# Designing a minibinder against a DUF3795 protein

The target is an archaeal DUF3795 domain-containing protein.

Target sequence: MKAPSVRMAACGLDCQTCSLRTFPFDSEAAEEALSWYRKQGWLEEGEGVEEAVVKGLYCKGCHGPRNEHWSPDCWILACCVDARNLDTCTECREFPCKRLLDWSEGNEAYSQALRNLHSISKDFAGREY

Starting binder: SQAEREAFDARAWAFVRQYREHIRRYGPKSNSMPARAIRLRLREFRQRSRSPRLRRAIAAVLA

All structures and binding outcomes here are computed predictions, not experimental measurements.

## 1. F15T and M33Y

The binder's Phe15, in helix 1, rests against target Gly41 and Trp42. Its Met33, in helix 2, nestles among target loop residues Leu57, Tyr58, Cys59, Glu68, His69 and Trp70, sharing a backbone hydrogen bond with Trp70. Do F15T and M33Y together improve binding?

Result: No, they make predicted binding worse. No reliable bound arrangement emerges, and neither mutation can be blamed alone. The starting design stays.

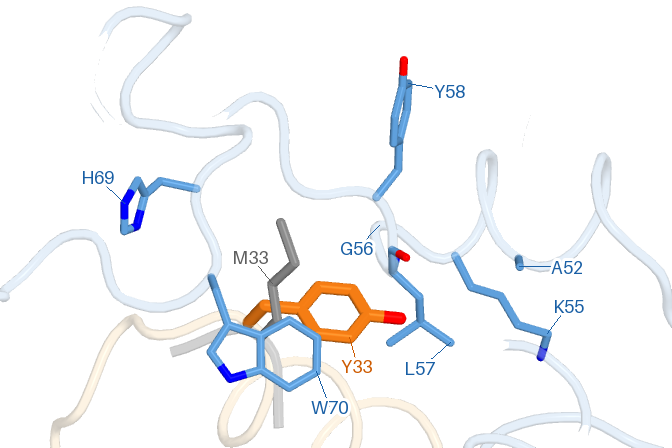
M33Y overlaid on the earlier pose, with the old side chain gray, the new one orange, and target residues including Leu57, Tyr58 and Trp70 blue. Each close-up shows one of several predicted models, with close polar atoms joined by dashes; the text follows the consensus of the predictions, so the two can differ.

## 2. I38M

The binder's Ile38, in helix 2, touches target Trp42. Should the I38M candidate bind worse than the running best?

Result: No, it is predicted to bind far better and becomes the running best. Met38 still touches Trp42, and its flexible, unbranched chain may fit the ring more comfortably. Elsewhere, binder Arg36 gains a hydrogen bond to the target's Asn67 backbone, while Ala37 and Arg41 settle against target Leu57 and Glu44, respectively. Binder Asn31 loses its backbone hydrogen bond to target Asp73.

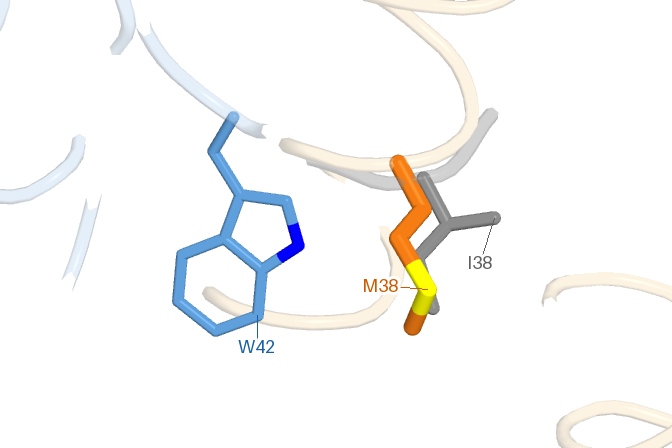
I38M beside target Trp42.

## 3. M33L

M33L puts a branched side chain where the binder's Met33 reaches among the target loops. Does it improve binding, or is it a liability?

Result: It is a predicted liability and is dropped. Leu33 keeps the backbone hydrogen bond and picks up target Trp42, but loses Cys59, Glu68 and His69. Leucine's shape may suit this recess poorly, despite being hydrophobic.

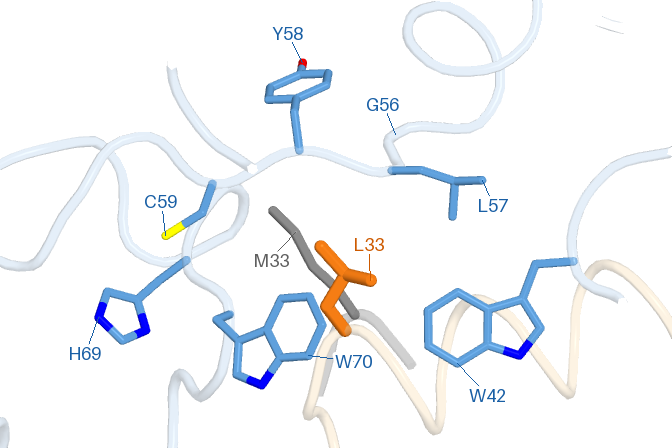
M33L with target Trp42, Leu57, Cys59, His69 and Trp70.

## 4. E44V

The binder's own Glu44, in helix 2, forms a salt bridge with target Lys55. Is the E44V candidate predicted to bind more strongly?

Result: No, it is predicted to bind far more weakly, so glutamate stays. Val44 makes no lasting contact with the target. Removing a negative charge near Lys55, from a helix already rich in arginine, is the likely cost.

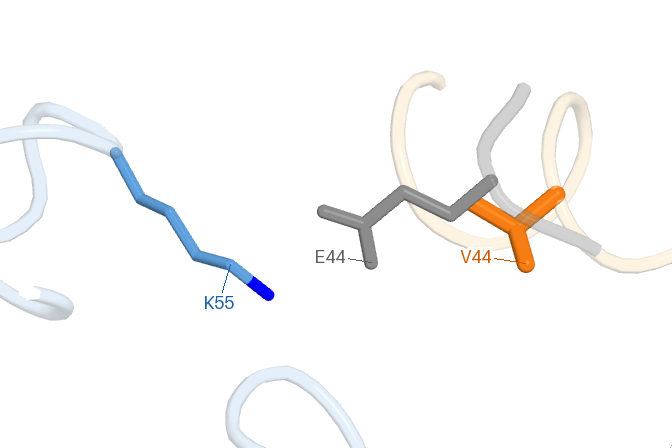
E44V near target Lys55.

## 5. P34I

The binder's Pro34, early in helix 2, lies against target Trp42 and Trp70. Does binding survive P34I intact?

Result: No, predicted binding weakens sharply, and proline stays. The candidate cannot be placed on the target with confidence. Proline's compact ring often stacks well on aromatic rings, and isoleucine may be too bulky here.

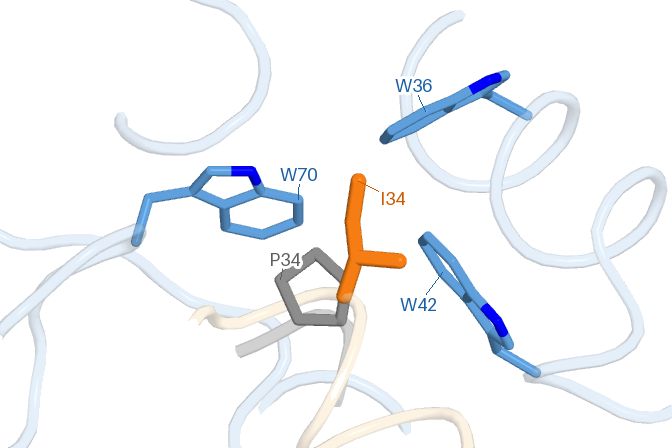
P34I with target Trp36, Trp42 and Trp70.

## 6. P34A and L40E

P34A shrinks the binder residue touching those tryptophans, while L40E replaces a helix 2 leucine that leans on target Lys55. Does the pair improve binding?

Result: No, modelled binding is worse, and neither is kept. Ala34 touches target Trp42 but loses Trp70, and Glu40 finds no steady partner despite Lys55's opposite charge. Lost packing at either position could be responsible.

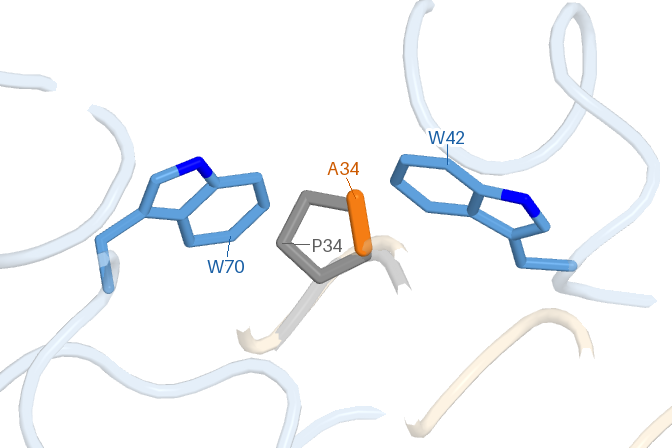
P34A beside target Trp42 and Trp70.

## 7. M33I

M33I gives the binder a shorter hydrophobic side chain where Met33 meets the target's Leu57–Cys59 and Glu68–Trp70 stretches. Should this candidate bind worse than the running best?

Result: No, its predicted binding is about the same, and methionine stays. Ile33 retains target Leu57, Cys59, His69 and Trp70, along with the backbone hydrogen bond. Keeping Cys59 and His69, which leucine loses, may explain why isoleucine is tolerated.

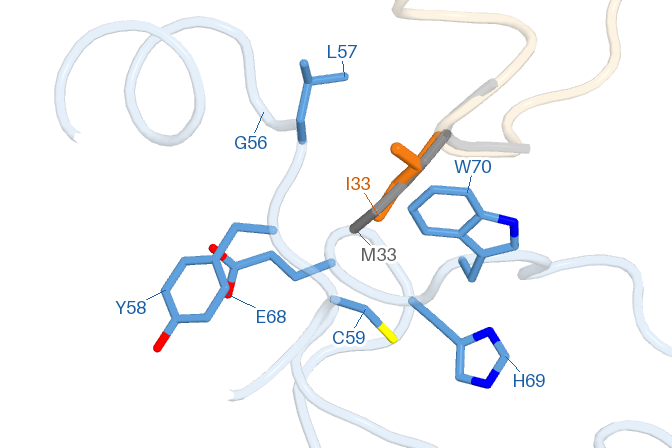
M33I among target Leu57, Cys59, His69 and Trp70.

## 8. E44Q

E44Q preserves the approximate shape of the binder glutamate paired with target Lys55, but removes its charge. Does it improve binding, or is it a liability?

Result: It is predicted to be a severe liability and is discarded. Gln44 holds no steady contact, although binder Asn31 regains its hydrogen bond to target Asp73. Together with valine, this suggests that charge matters more than shape here.

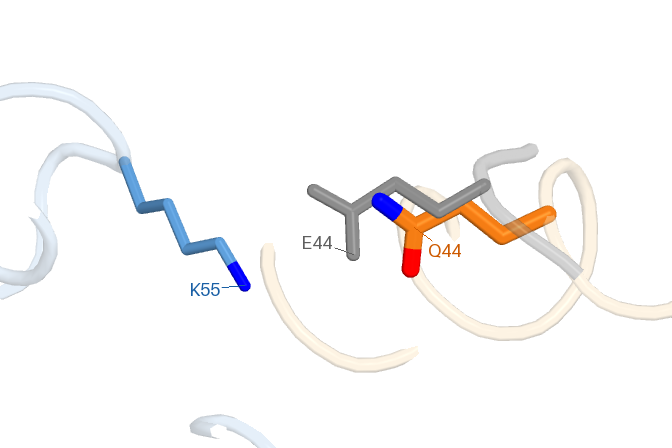
E44Q near target Lys55.

## 9. F15Y

F15Y adds a hydroxyl to the binder ring resting on target Gly41 and Trp42. Is this candidate predicted to bind more strongly?

Result: No, the prediction is far weaker binding, so Phe15 remains. There is no dependable bound structure to explain why. The hydroxyl might crowd the target or be buried without a hydrogen-bond partner.

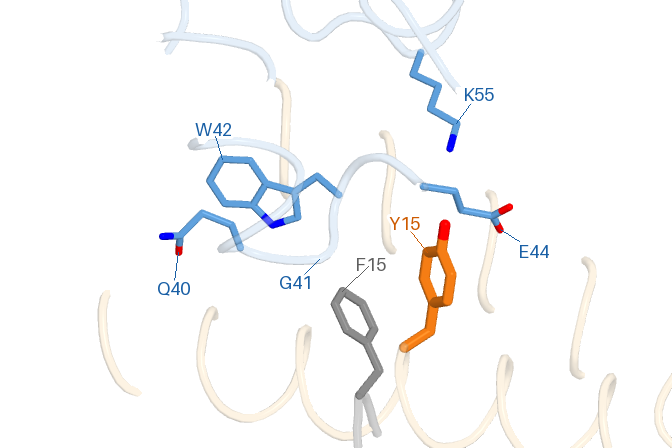
F15Y with target Gln40, Gly41 and Trp42.

## 10. A37F

The binder's small Ala37, in helix 2, sits against target Trp42 and Leu57. Does binding survive A37F intact?

Result: No, computed binding weakens greatly, and the mutation is dropped. The candidate finds no convincing position on the target. A phenyl ring probably overfills a space where a methyl group already makes contact.

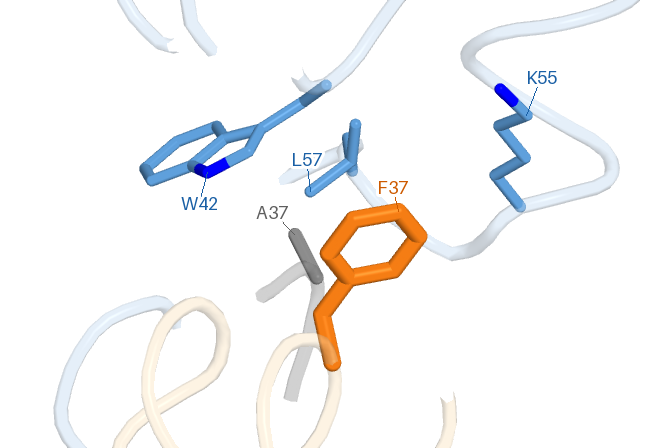
A37F with target Trp42, Lys55 and Leu57.

## 11. R17E

The binder's Arg17, in helix 1, has no persistent contact with the target. Does reversing its charge with R17E improve binding?

Result: Yes, predicted binding improves, and R17E joins I38M in the running best. Glu17 has no steady target partner either, so contacts do not explain the gain. Reducing the binder's considerable positive charge might help indirectly.

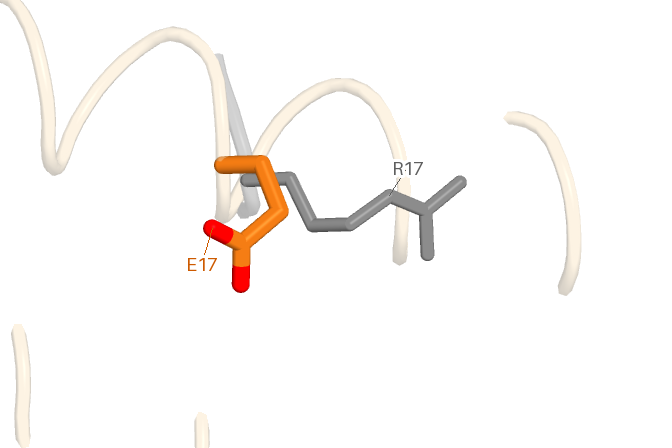
R17E, with no target residue close enough to be drawn.

## 12. M33P

The binder's Met33 engages the target loops through its side chain and bonds to target Trp70 through its backbone. Should the M33P candidate bind worse than the running best?

Result: Yes, it is expected to bind far worse and is set aside. Its placement is uncertain. Proline lacks both methionine's reach and a backbone amide hydrogen, so it may sacrifice the packing and the hydrogen bond together.

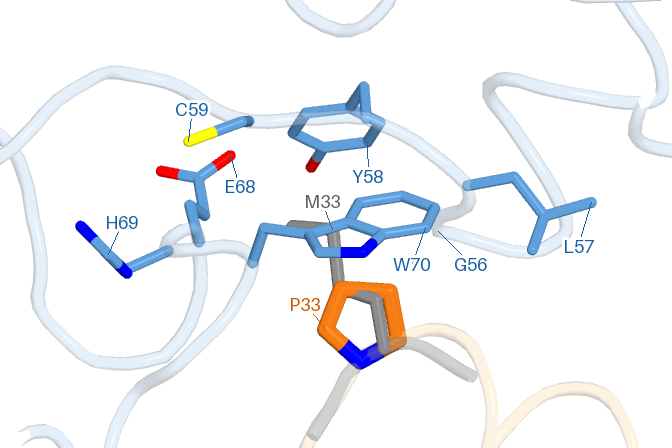
M33P among target Leu57, Tyr58, His69 and Trp70.

## 13. F15I and A37V

F15I trims the binder side chain on target Gly41 and Trp42, while A37V enlarges the one on Trp42 and Leu57. Does the pair improve binding, or is it a liability?

Result: It improves predicted binding, and both mutations enter the running best. Ile15 touches only target Gly41, while Val37 keeps alanine's partners and adds Lys55. Target Trp42 gains a hydrogen bond with binder Gln18 and packing from Arg41. Salt bridges are lost between binder Glu44 and target Lys55, and between binder Arg48 and target Glu44, while Arg41 approaches the similarly charged Lys55. A snugger fit around Trp42 may outweigh these costs, though neither mutation can be credited alone.

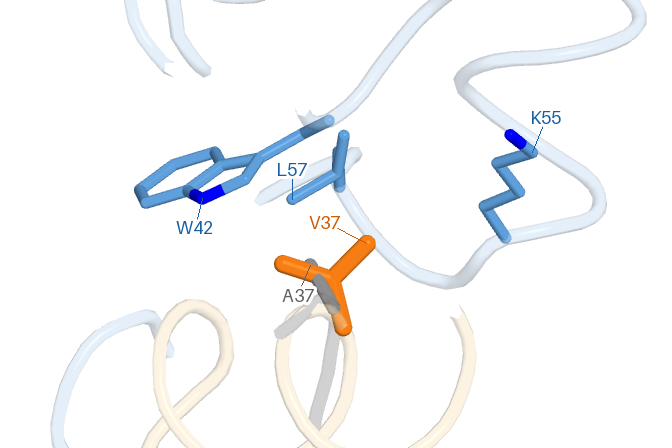
A37V with target Trp42, Lys55 and Leu57.

## 14. V37P

The binder's Val37 now contacts target Trp42, Lys55 and Leu57. Is the V37P candidate predicted to bind more strongly?

Result: No, its modelled binding is much weaker, and valine stays. No trustworthy complex emerges. Proline is close to valine in size, but this far into helix 2 it probably distorts the backbone that presents the neighboring contact residues.

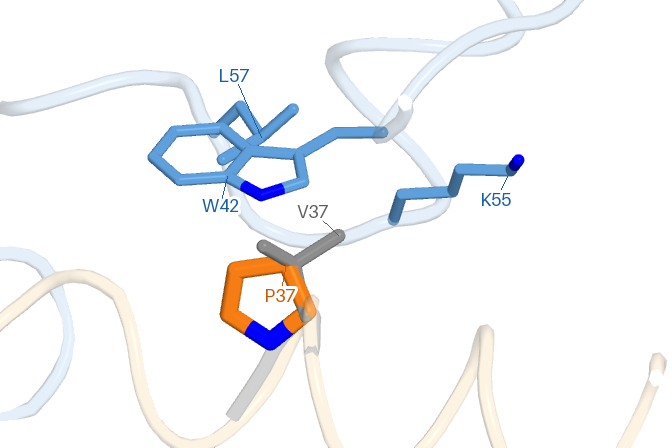
V37P overlaid on the earlier pose, with target Trp42, Lys55 and Leu57.

## 15. R36Y

The binder's Arg36, in helix 2, hydrogen-bonds to the backbone of target Asn67. Does binding survive R36Y intact?

Result: No, predicted binding falls steeply, so arginine is retained. The bound arrangement is unresolved, but a rigid tyrosine ring is plausibly a poor substitute for a long, flexible hydrogen-bond donor reaching toward a loop.

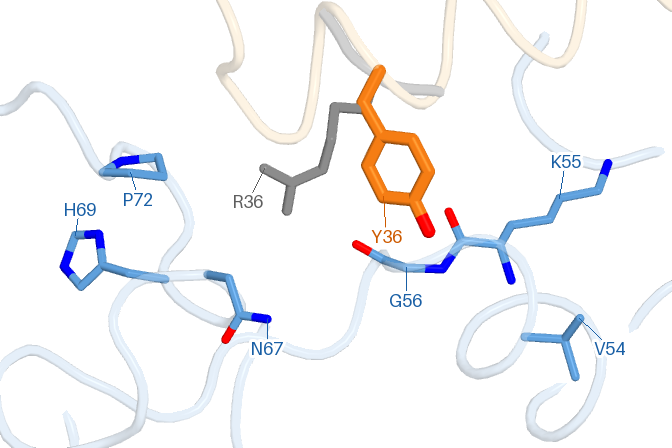
R36Y overlaid on the earlier pose, with target Lys55, Asn67 and His69.

## 16. E44K

In the running best, the binder's Glu44 only grazes target Lys55. Does E44K improve binding?

Result: No, it makes predicted binding far worse, and glutamate stays. The candidate has no well-defined position on the target. Even without a steady salt bridge, glutamate may offset the positive charges of target Lys55 and binder Arg41, whereas lysine would add to them.

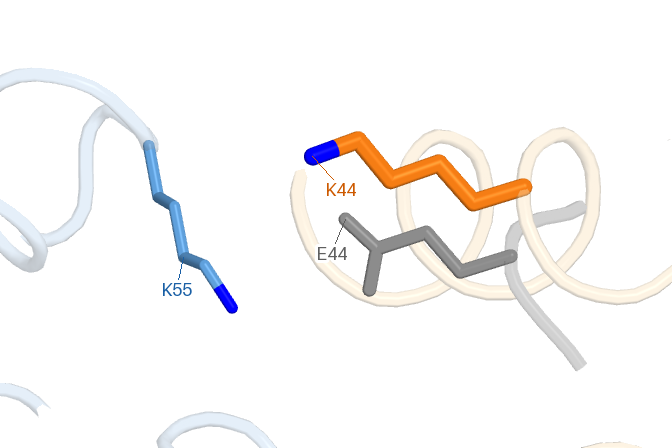
E44K near target Lys55.

## The final design and what the target wants

The best design is candidate 13, carrying F15I, R17E, A37V and I38M. It is predicted to bind far better than the start, with a confidently modelled interface.

Final binder: SQAEREAFDARAWAIVEQYREHIRRYGPKSNSMPARVMRLRLREFRQRSRSPRLRRAIAAVLA

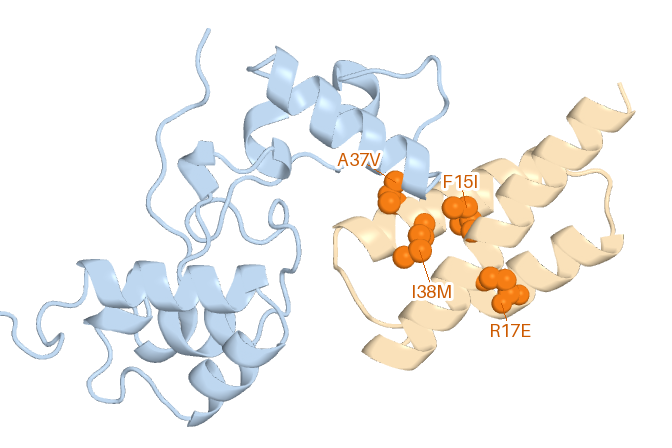
The final complex, with the target pale blue, the binder pale orange, and side chains that differ from the start as orange spheres.

The predictions favor closely fitted hydrophobic side chains around target Trp42: proline at binder position 34, methionine at 38, and a small residue at 37, where valine does best in combination with Ile15. Position 33 suits methionine or isoleucine, which reach target Cys59 and His69 while keeping the backbone bond to Trp70. Binder Leu40 adds packing against target Lys55.

Around this core, binder Arg36 and Gln18 hydrogen-bond to the target backbone, and Arg11 and Arg41 form salt bridges with target Glu44. The predictions also favor glutamate at binder positions 44 and 17, even with little or no direct contact.

They disfavor tyrosine at 15 or 36, leucine at 33, extra bulk at 34, a large ring at 37, proline at 33 or 37, and a neutral or positive residue at binder position 44.